Interviewer: The target here is Lipoprotein LpqN from Arthrobacter, perhaps just one domain of it, and the binder is a 65-residue minibinder. These are the starting sequences.
Target: MAGWVTRTIRPPLEVAVRAPAGWERVDVEHTELVLALAGMPAGVFRPSFVVVSYFSEEPLPQIALRAAEEAQQEYEDPLLISSEYLEHFGRAGRRIEFTYRIGETTVFVRRWILKLESRCLDVIASSTVGQVPLVRGAFDAMFSSLAWESAAA
Starting binder: DALNDAIDKFVEKHLETSDDEEIAQKIVPRVIPALLPGALNVGDEEELDEYIDDVLDELDEALEN

Structure prediction before any mutation:
């Protein structure tokens, strides 16, 4: 197993996000980008902005349905709040909002899914429900600045 | 890093039973968003390992359904 040839499990994509002061990059395997609010005290939930991509030839409505089903299956005490159509730099997408629980903490998620030609760009912003007023503007600004380019093969 | 090692191990486990498209579509986009918010907030390495194992077990169960 350790001697396997490493293979690429998602299509190459280069992303750019403008982050406000106080956010730092965290290196996580198999992501396009992870930003997390720096300087949080111990025990305080650390808001994060996660960008992943994956191959998909599915139409956007089917992708949105699957994302809602996954939220019901993968998260503890999930509650879907909204699912809305959006466009970003001419690409169609969905914005899905839900809460779930980690232990005693209720986490609020705003998830943007953008349909590119042969892949989806999936953006997940997480905070506690109490932190939403603190981070809402930063998450919106980061998503508004999101740009991408297919990496040369 | 315990987080990245666990992610790689989970992915390698599923490569034995799934093709690249299934992994890219089902595993990577599901595992990381579910795991990261909690994992970023665990400071103790033993507690982090337990959290990761719990979440990955729940994801394995969800993937079977």
């Amino acid at each position: 197993m350790a001697g396997w040839v490493t293979r690429t499990i998602r299509p190459p994509l280069e992303v750019a996000v403008r982050a406000p002061a106080g956010w730092e990059r965290v290196d996580v395997e198999h992501t396009e980008l992870v930003l997390a609010l720096a300087g949080m005290p111990a025990g305080v939930f650390r808001p994060s902005f996660v960008v992943v991509s994956y191959f998909s030839e599915e139409p956007l409505p089917q992708i949105a349905l699957r994302a809602a089903e996954e939220a019901q299956q993968e998260y503890e005490d999930p509650l879907l709040i909204s699912s809305e159509y959006l466009e970003h730099f001419g690409r169609a997408g969905r914005r899905i909002e839900f809460t779930y629980r980690i232990g005693e903490t209720t986490v609020f998620v705003r998830r943007w899914i953008l349909k590119l030609e042969s892949r989806c760009l999936d953006v997940i912003a997480s905070s506690t429900v109490g932190q939403v007023p603190l981070v809402r503007g930063a998450f919106d600004a980061m998503f508004s600045s999101l740009a991408w380019e297919s990496a040369a093969a | 890093d315990a987080l990245n090692d666990a992610i790689d191990k989970f992915v390698e486990k599923h490569l034995e039973t799934s093709d690249d498209e299934e992994i890219a579509q089902k595993i990577v986009p599901r595992v990381i968003p579910a795991l990261l918010p909690g994992a970023l907030n665990v400071g103790d390495e033993e507690e982090l390992d337990e959290y990761i194992d719990d979440v990955l077990d729940e994801l394995d169960e969800a993937l079977e359904n």
What does the site look like?

Designer: Its middle is a nonpolar strand surface, with Val34, Val50, Val52 and Ile124 of the target. Around it lie an acidic helix edge with Glu70 and Glu74, a loop with Ile9, Glu29 and His30, and Tyr54 and Phe55. The binder lays its second helix across the middle, while its first helix meets the loop. Every structure and every binding outcome we discuss comes from a prediction model, not from a laboratory measurement.

Interviewer: Start with Pro33Phe, in the middle of helix 2. How would binding shift?

Designer: It would probably strengthen, so this mutant becomes the best design so far. Pro33 touches only the target's Ile124. Phe33 also reaches Val50, Val52, Arg111 and Asp122, and its backbone hydrogen-bonds to Tyr75. The likely reason is that a large aromatic ring covers more of this nonpolar surface.

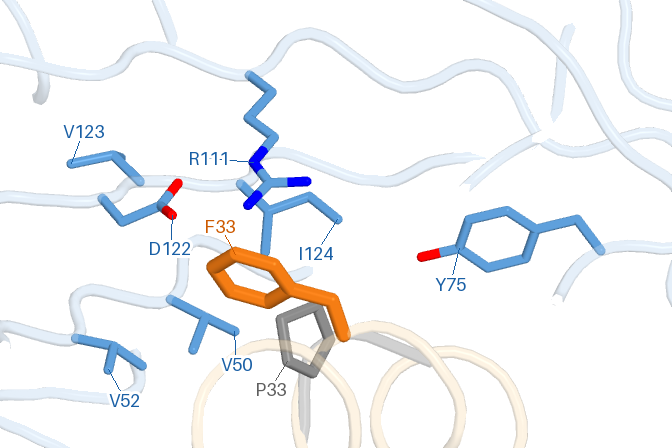
Pro33Phe, with the old side chain gray, the new one orange and target residues including Val50, Val52 and Ile124 blue. Throughout, dashed lines are the polar contacts of just the one model drawn; the text follows the consensus of the predictions, so the two can differ.

Interviewer: Next is Gln25Glu + Asn41Ser + Asp54Glu. After these edits, how well does the binder bind?

Designer: Probably better than before, and all three edits are carried forward. Glu25 now rests against the target's Phe55, which Gln25 only grazed. Asn41 hydrogen-bonds to the backbone of Pro41 and Val44 and lies against Arg46; Ser41 instead bonds to the backbone of Arg46 and touches Phe45. Residue 54 has no steady contact either way. The edits came together, so none can take the credit.

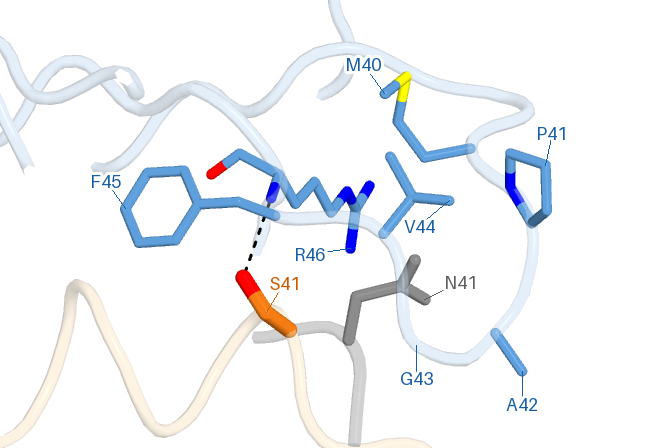
Asn41Ser beside the target's Val44, Phe45 and Arg46.

Interviewer: Now Leu36Ser, on the helix 2 face that meets the strands. What is the expected outcome relative to the best design so far?

Designer: Likely much impaired, so the best design stays as it was. Leu36 packs against the target's Val28, Val34 and Val50, whereas Ser36 only brushes Val28 and Val50. A small, polar side chain presumably fills this greasy spot poorly.

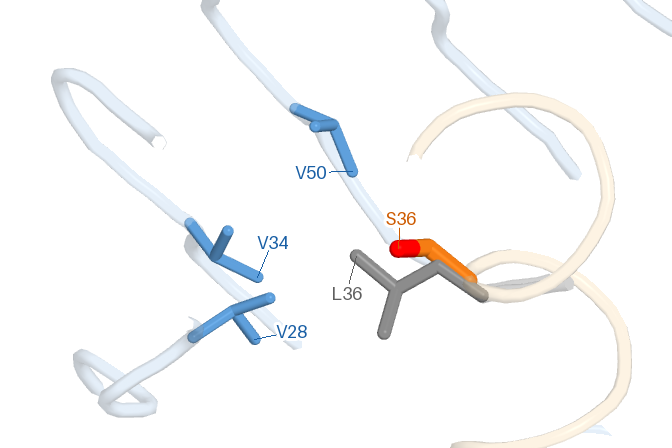
Leu36Ser facing the target's Val28, Val34 and Val50.

Interviewer: Does Lys26Glu + Ala34Val + Glu58Ile affect how the binder binds?

Designer: It seems to: predicted binding weakens, and the mutant is set aside. Lys26 loses a slight contact with the target's Glu58, and losing its positive charge there may hurt. Yet Val34 sits more firmly on Tyr75, and Ile58 gains contact with Glu74. Those gains evidently don't compensate, but the combination hides which edit does the harm.

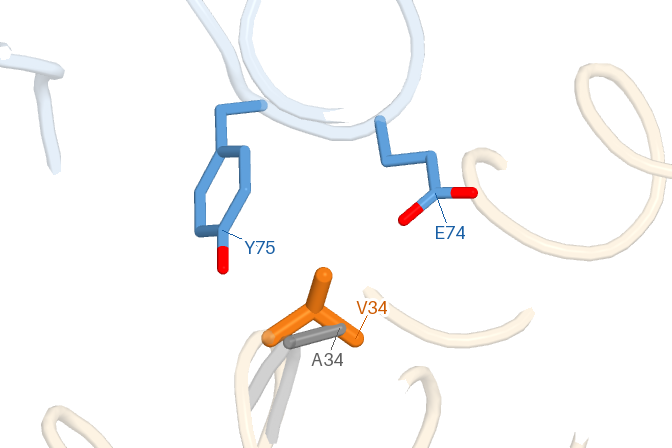
Ala34Val near the target's Glu74 and Tyr75.

Interviewer: How does Glu25Met + Gly38Ile + Leu59His compare with the best design so far?

Designer: It probably underperforms by a wide margin, so nothing is carried forward. Met25 keeps the contact with the target's Phe55, and Ile38 gains one with Ile102. His59 merely grazes Glu74, where Leu59 packs. Elsewhere, Phe33 loses its backbone hydrogen bond to Tyr75. These changes don't clearly explain so large a drop.

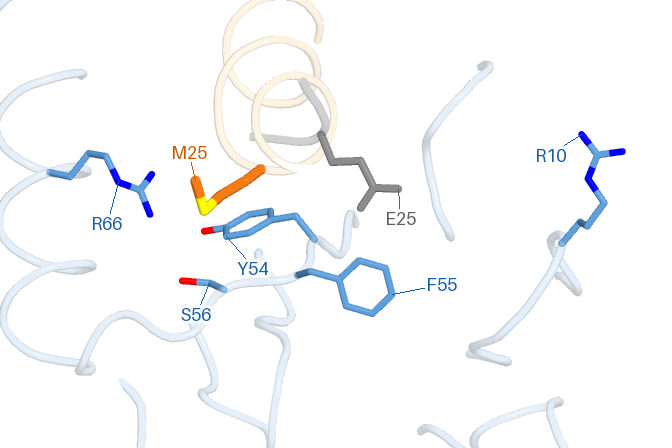
Glu25Met near the target's Tyr54, Phe55 and Arg66.

Interviewer: Take Arg30Lys + Phe33Arg + Ser41Asp. Is predicted binding worse or better?

Designer: Far worse, and the best design so far is unchanged. Lys30 keeps the salt bridges to the target's Glu70 and Glu74 but loses a hydrogen bond to Gln73. Arg33 finds salt bridges with Glu70, Glu74 and Asp122, yet gives up Val50 and Val52 and sits near the like-charged Arg111. Asp41 shifts its contacts toward Gly43 and Val44. Putting charge where an aromatic ring covered nonpolar residues is a plausible cause, though not an isolated one.

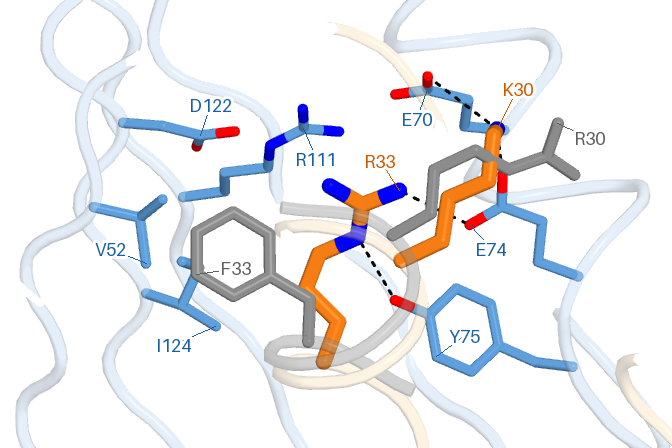
Arg30Lys and Phe33Arg among the target's Glu70, Glu74, Arg111 and Asp122.

Interviewer: Asp49Leu + Leu59Phe + Ala62Glu is all in helix 3. How would binding shift?

Designer: It would probably strengthen, and this mutant becomes the best design so far. The contacts offer no clear reason. Residue 49 has no steady contact before or after, and Phe59 packs on the target's Glu74 just as Leu59 does. Glu62 even places a negative charge near Glu74, so the benefit can't be assigned to any one edit.

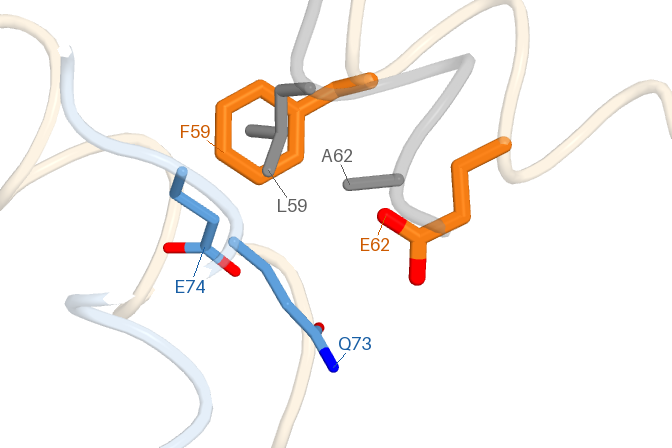
Leu59Phe and Ala62Glu near the target's Gln73 and Glu74.

Interviewer: Back to position 36, with Leu36Phe. How well does this mutant bind?

Designer: Probably much less well than before, so Leu36 stays. The model doesn't settle on a trustworthy placement for the mutant, which leaves no new contacts to read. Leu36 nestles against the target's Val28, Val34 and Val50, and a bulky ring may simply be too large there.

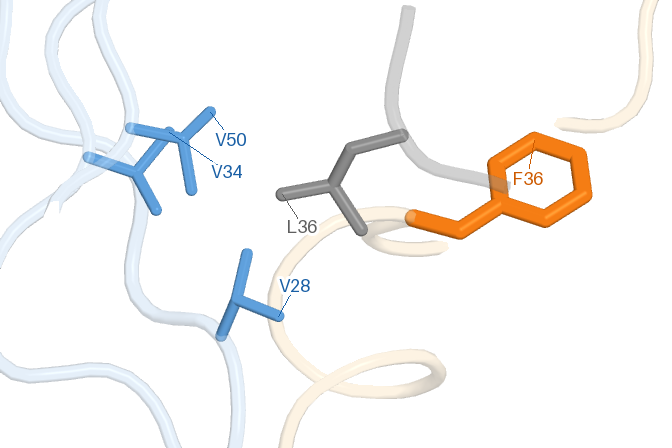
Leu36Phe laid onto the earlier design's pose, near the target's Val28, Val34 and Val50.

Interviewer: What is the expected outcome of Glu25Ser + Pro29Ala relative to the best design so far?

Designer: Likely improved, and both edits are kept. Glu25 by now only skims the target's Tyr54 and Phe55. Ser25 packs on Ile9 and Tyr54 and hydrogen-bonds to the backbone of Phe55. Ala29 still touches Tyr54, as Pro29 does. A small polar residue may suit position 25, but the pair was not separated.

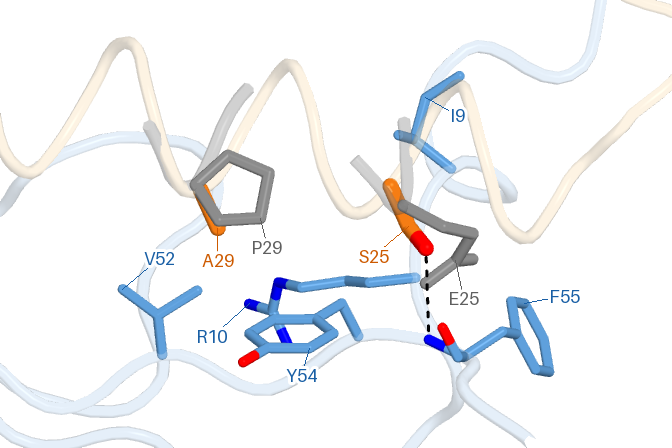
Glu25Ser and Pro29Ala near the target's Ile9, Tyr54 and Phe55.

Interviewer: Does Gly43Pro, in the loop after helix 2, affect binding?

Designer: It doesn't appear to, by prediction, so Gly43 remains. Gly43 has no steady contact with the target, and Pro43 only skims the target's Ala42 and Gly43. With so little interface involved, a neutral result is unsurprising.

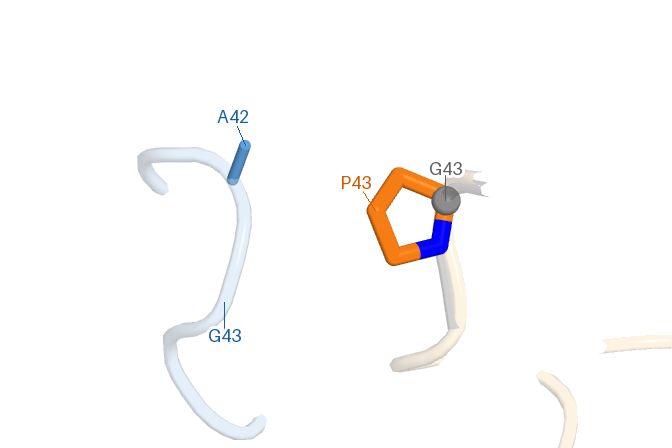
Gly43Pro near the target's Ala42 and Gly43.

Interviewer: Position 36 again, this time Leu36Val. How does it compare?

Designer: It probably outperforms the best design so far and takes its place. The contacts alone wouldn't suggest that: Val36 keeps the target's Val28 but loses Val34 and Val50. Phe33 meanwhile gains Val123. Perhaps a slightly smaller nonpolar side chain fits better here, but that is a tentative reading.

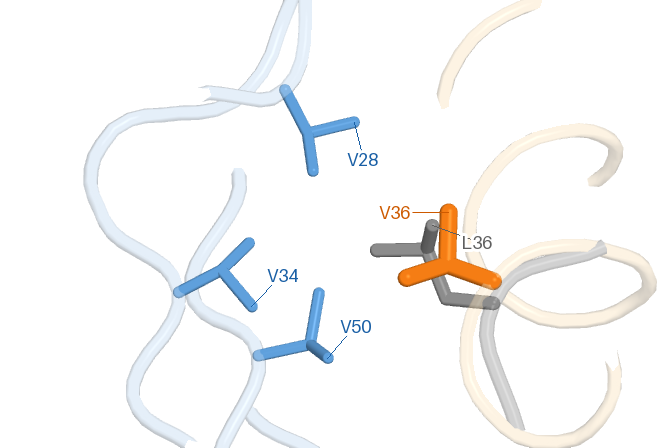
Leu36Val facing the target's Val28, Val34 and Val50.

Interviewer: Is binding worse or better with Arg30Asp + Pro37Asp + Leu40Met?

Designer: Far worse, the model predicts, so the edits are dropped. Arg30 pairs with the target's Glu74 and packs on Glu70; Asp30 sits near Glu70 with the same charge, though it bridges to Arg111. Asp37 swaps packing on Ile124 for hydrogen bonds to Tyr100 and Ser126. Met40 actually gains contacts, including Phe45 and Ser48. The reversed charge at position 30 is a reasonable suspect, but not a proven one.

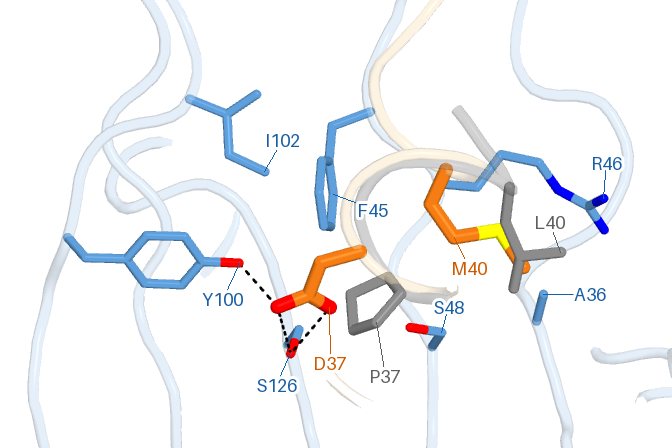
Pro37Asp and Leu40Met near the target's Phe45, Ser48, Tyr100 and Ser126.

Interviewer: How would Ala24Asn + Arg30Gly + Phe59Met shift binding?

Designer: It would likely weaken, and the best design so far stands. Gly30 has no side chain to replace Arg30's salt bridge with the target's Glu74 or its packing on Glu70. Met59 loses the faint touch Phe59 had on Glu74, and Asn24 trades a graze of Ile9 for one of Arg7. Losing the positive charge at position 30 probably contributes.

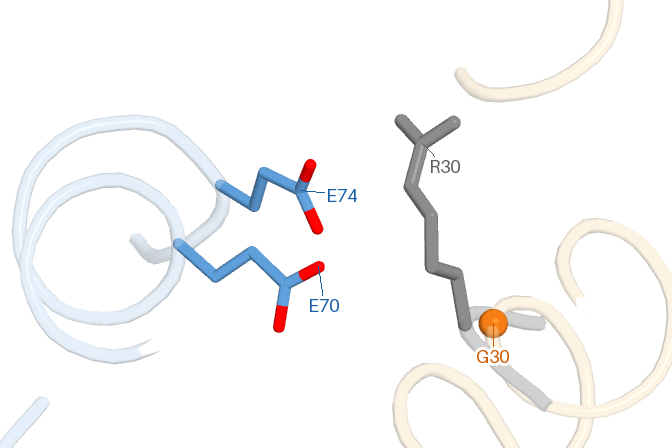
Arg30Gly opposite the target's Glu70 and Glu74.

Interviewer: After Val28Ile + Phe33Tyr + Pro37Leu, how well does the mutant bind?

Designer: Probably far less well than before, so it isn't carried forward. Val28 packs on the target's Ile9 and His30, but Ile28 holds no steady contact. Tyr33 keeps only Ile124 from Phe33's broad set, and Leu37 just skims Tyr100 and Ser126, where Pro37 packs on Ile124 and Ser126. The polar hydroxyl of Tyr33 may be unwelcome on a nonpolar surface, but all three positions lose contact.

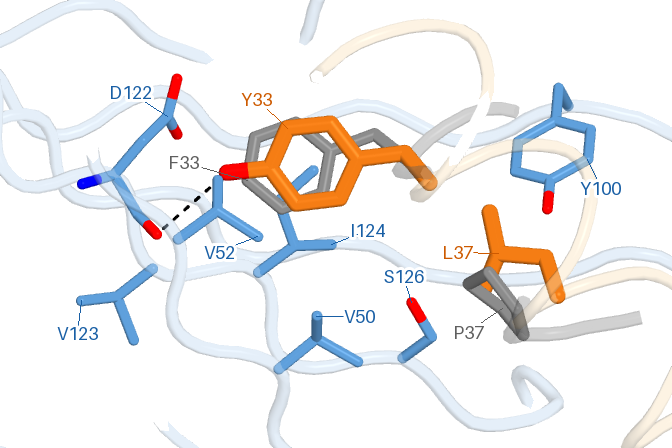
Phe33Tyr and Pro37Leu near the target's Val50, Val52, Ile124 and Ser126.

Interviewer: And Ser25Gln + Phe33Ile, relative to the best design so far?

Designer: Likely much impaired, and both edits are left out. Again the model gives no placement it trusts, so the new contacts are unknown. At stake are Ser25's hold on the target's Ile9, Tyr54 and Phe55, and Phe33's wide contact with the strands. Ile33 is nonpolar but lacks an aromatic ring, which may matter.

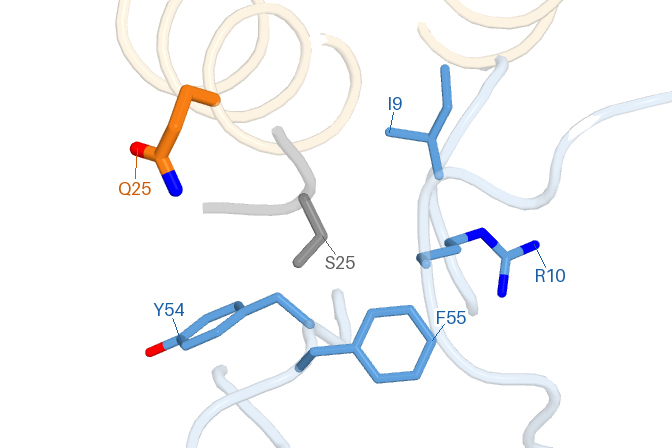
Ser25Gln laid onto the earlier design's pose, near the target's Ile9, Tyr54 and Phe55.

Interviewer: Does Asp8Gln, in helix 1, affect how the binder binds?

Designer: It doesn't appear to; the prediction is about level, and Asp8 stays. Asp8 packs on the target's Glu29 despite the like charge and hydrogen-bonds to His30. Gln8 keeps the His30 bond and loses the Glu29 packing. Relief from the like charge may offset that loss.

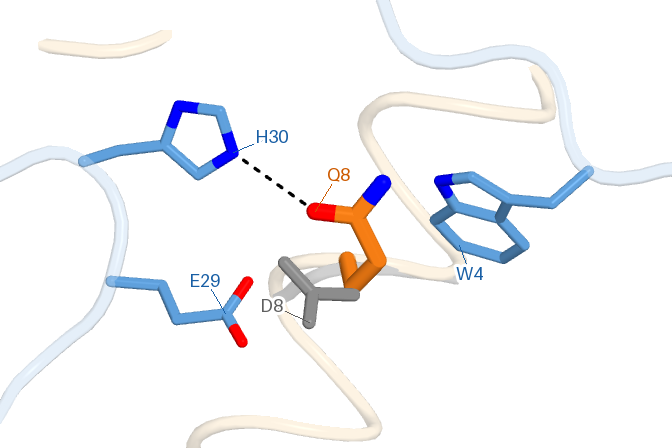
Asp8Gln near the target's Glu29 and His30.

Interviewer: Which design is the overall best?

Designer: The Leu36Val mutant, with the edits carried forward before it. It is predicted to bind far better than the starting design, and the model is confident of its interface.
Final binder: DALNDAIDKFVEKHLETSDDEEIASKIVARVIFALVPGALSVGDEEELLEYIDEVLDEFDEELEN

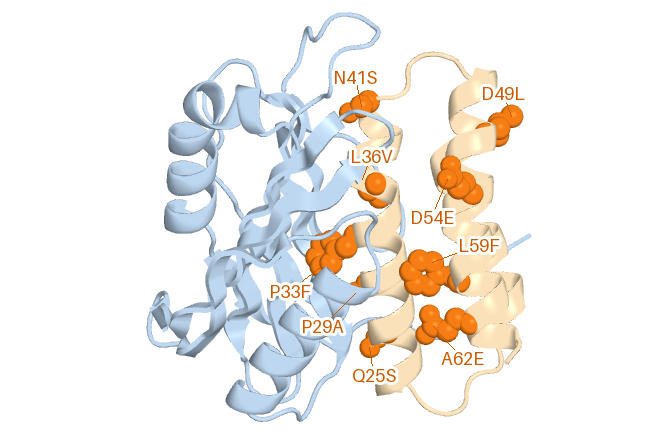
The whole final complex, with the target pale blue, the binder pale orange and side chains that differ from the start as orange spheres.

Interviewer: So what does this target want from a binder?

Designer: The predictions favor a nonpolar helix 2 centered on position 33. Phenylalanine does well there against the target's Val50, Val52 and Ile124; arginine, tyrosine and isoleucine all appear in much weaker mutants, though always alongside other edits. Position 36 is the clearest lesson, because each edit was tried alone: valine beats leucine, while serine and phenylalanine fare far worse. Keep it nonpolar and mid-sized.

At position 30, the predictions favor arginine facing Glu70 and Glu74. Lysine, aspartate and glycine all came in weaker combinations, so avoid giving up that positive charge, and don't assume lysine is an equal substitute. Serine looks suitable at 25 and 41, and proline at 37, with the same caution about combined edits. Positions 8 and 43 seem tolerant of the single changes tried. Above all, avoid placing charge or extra polarity against the nonpolar strands, and don't judge an edit by its number of contacts alone.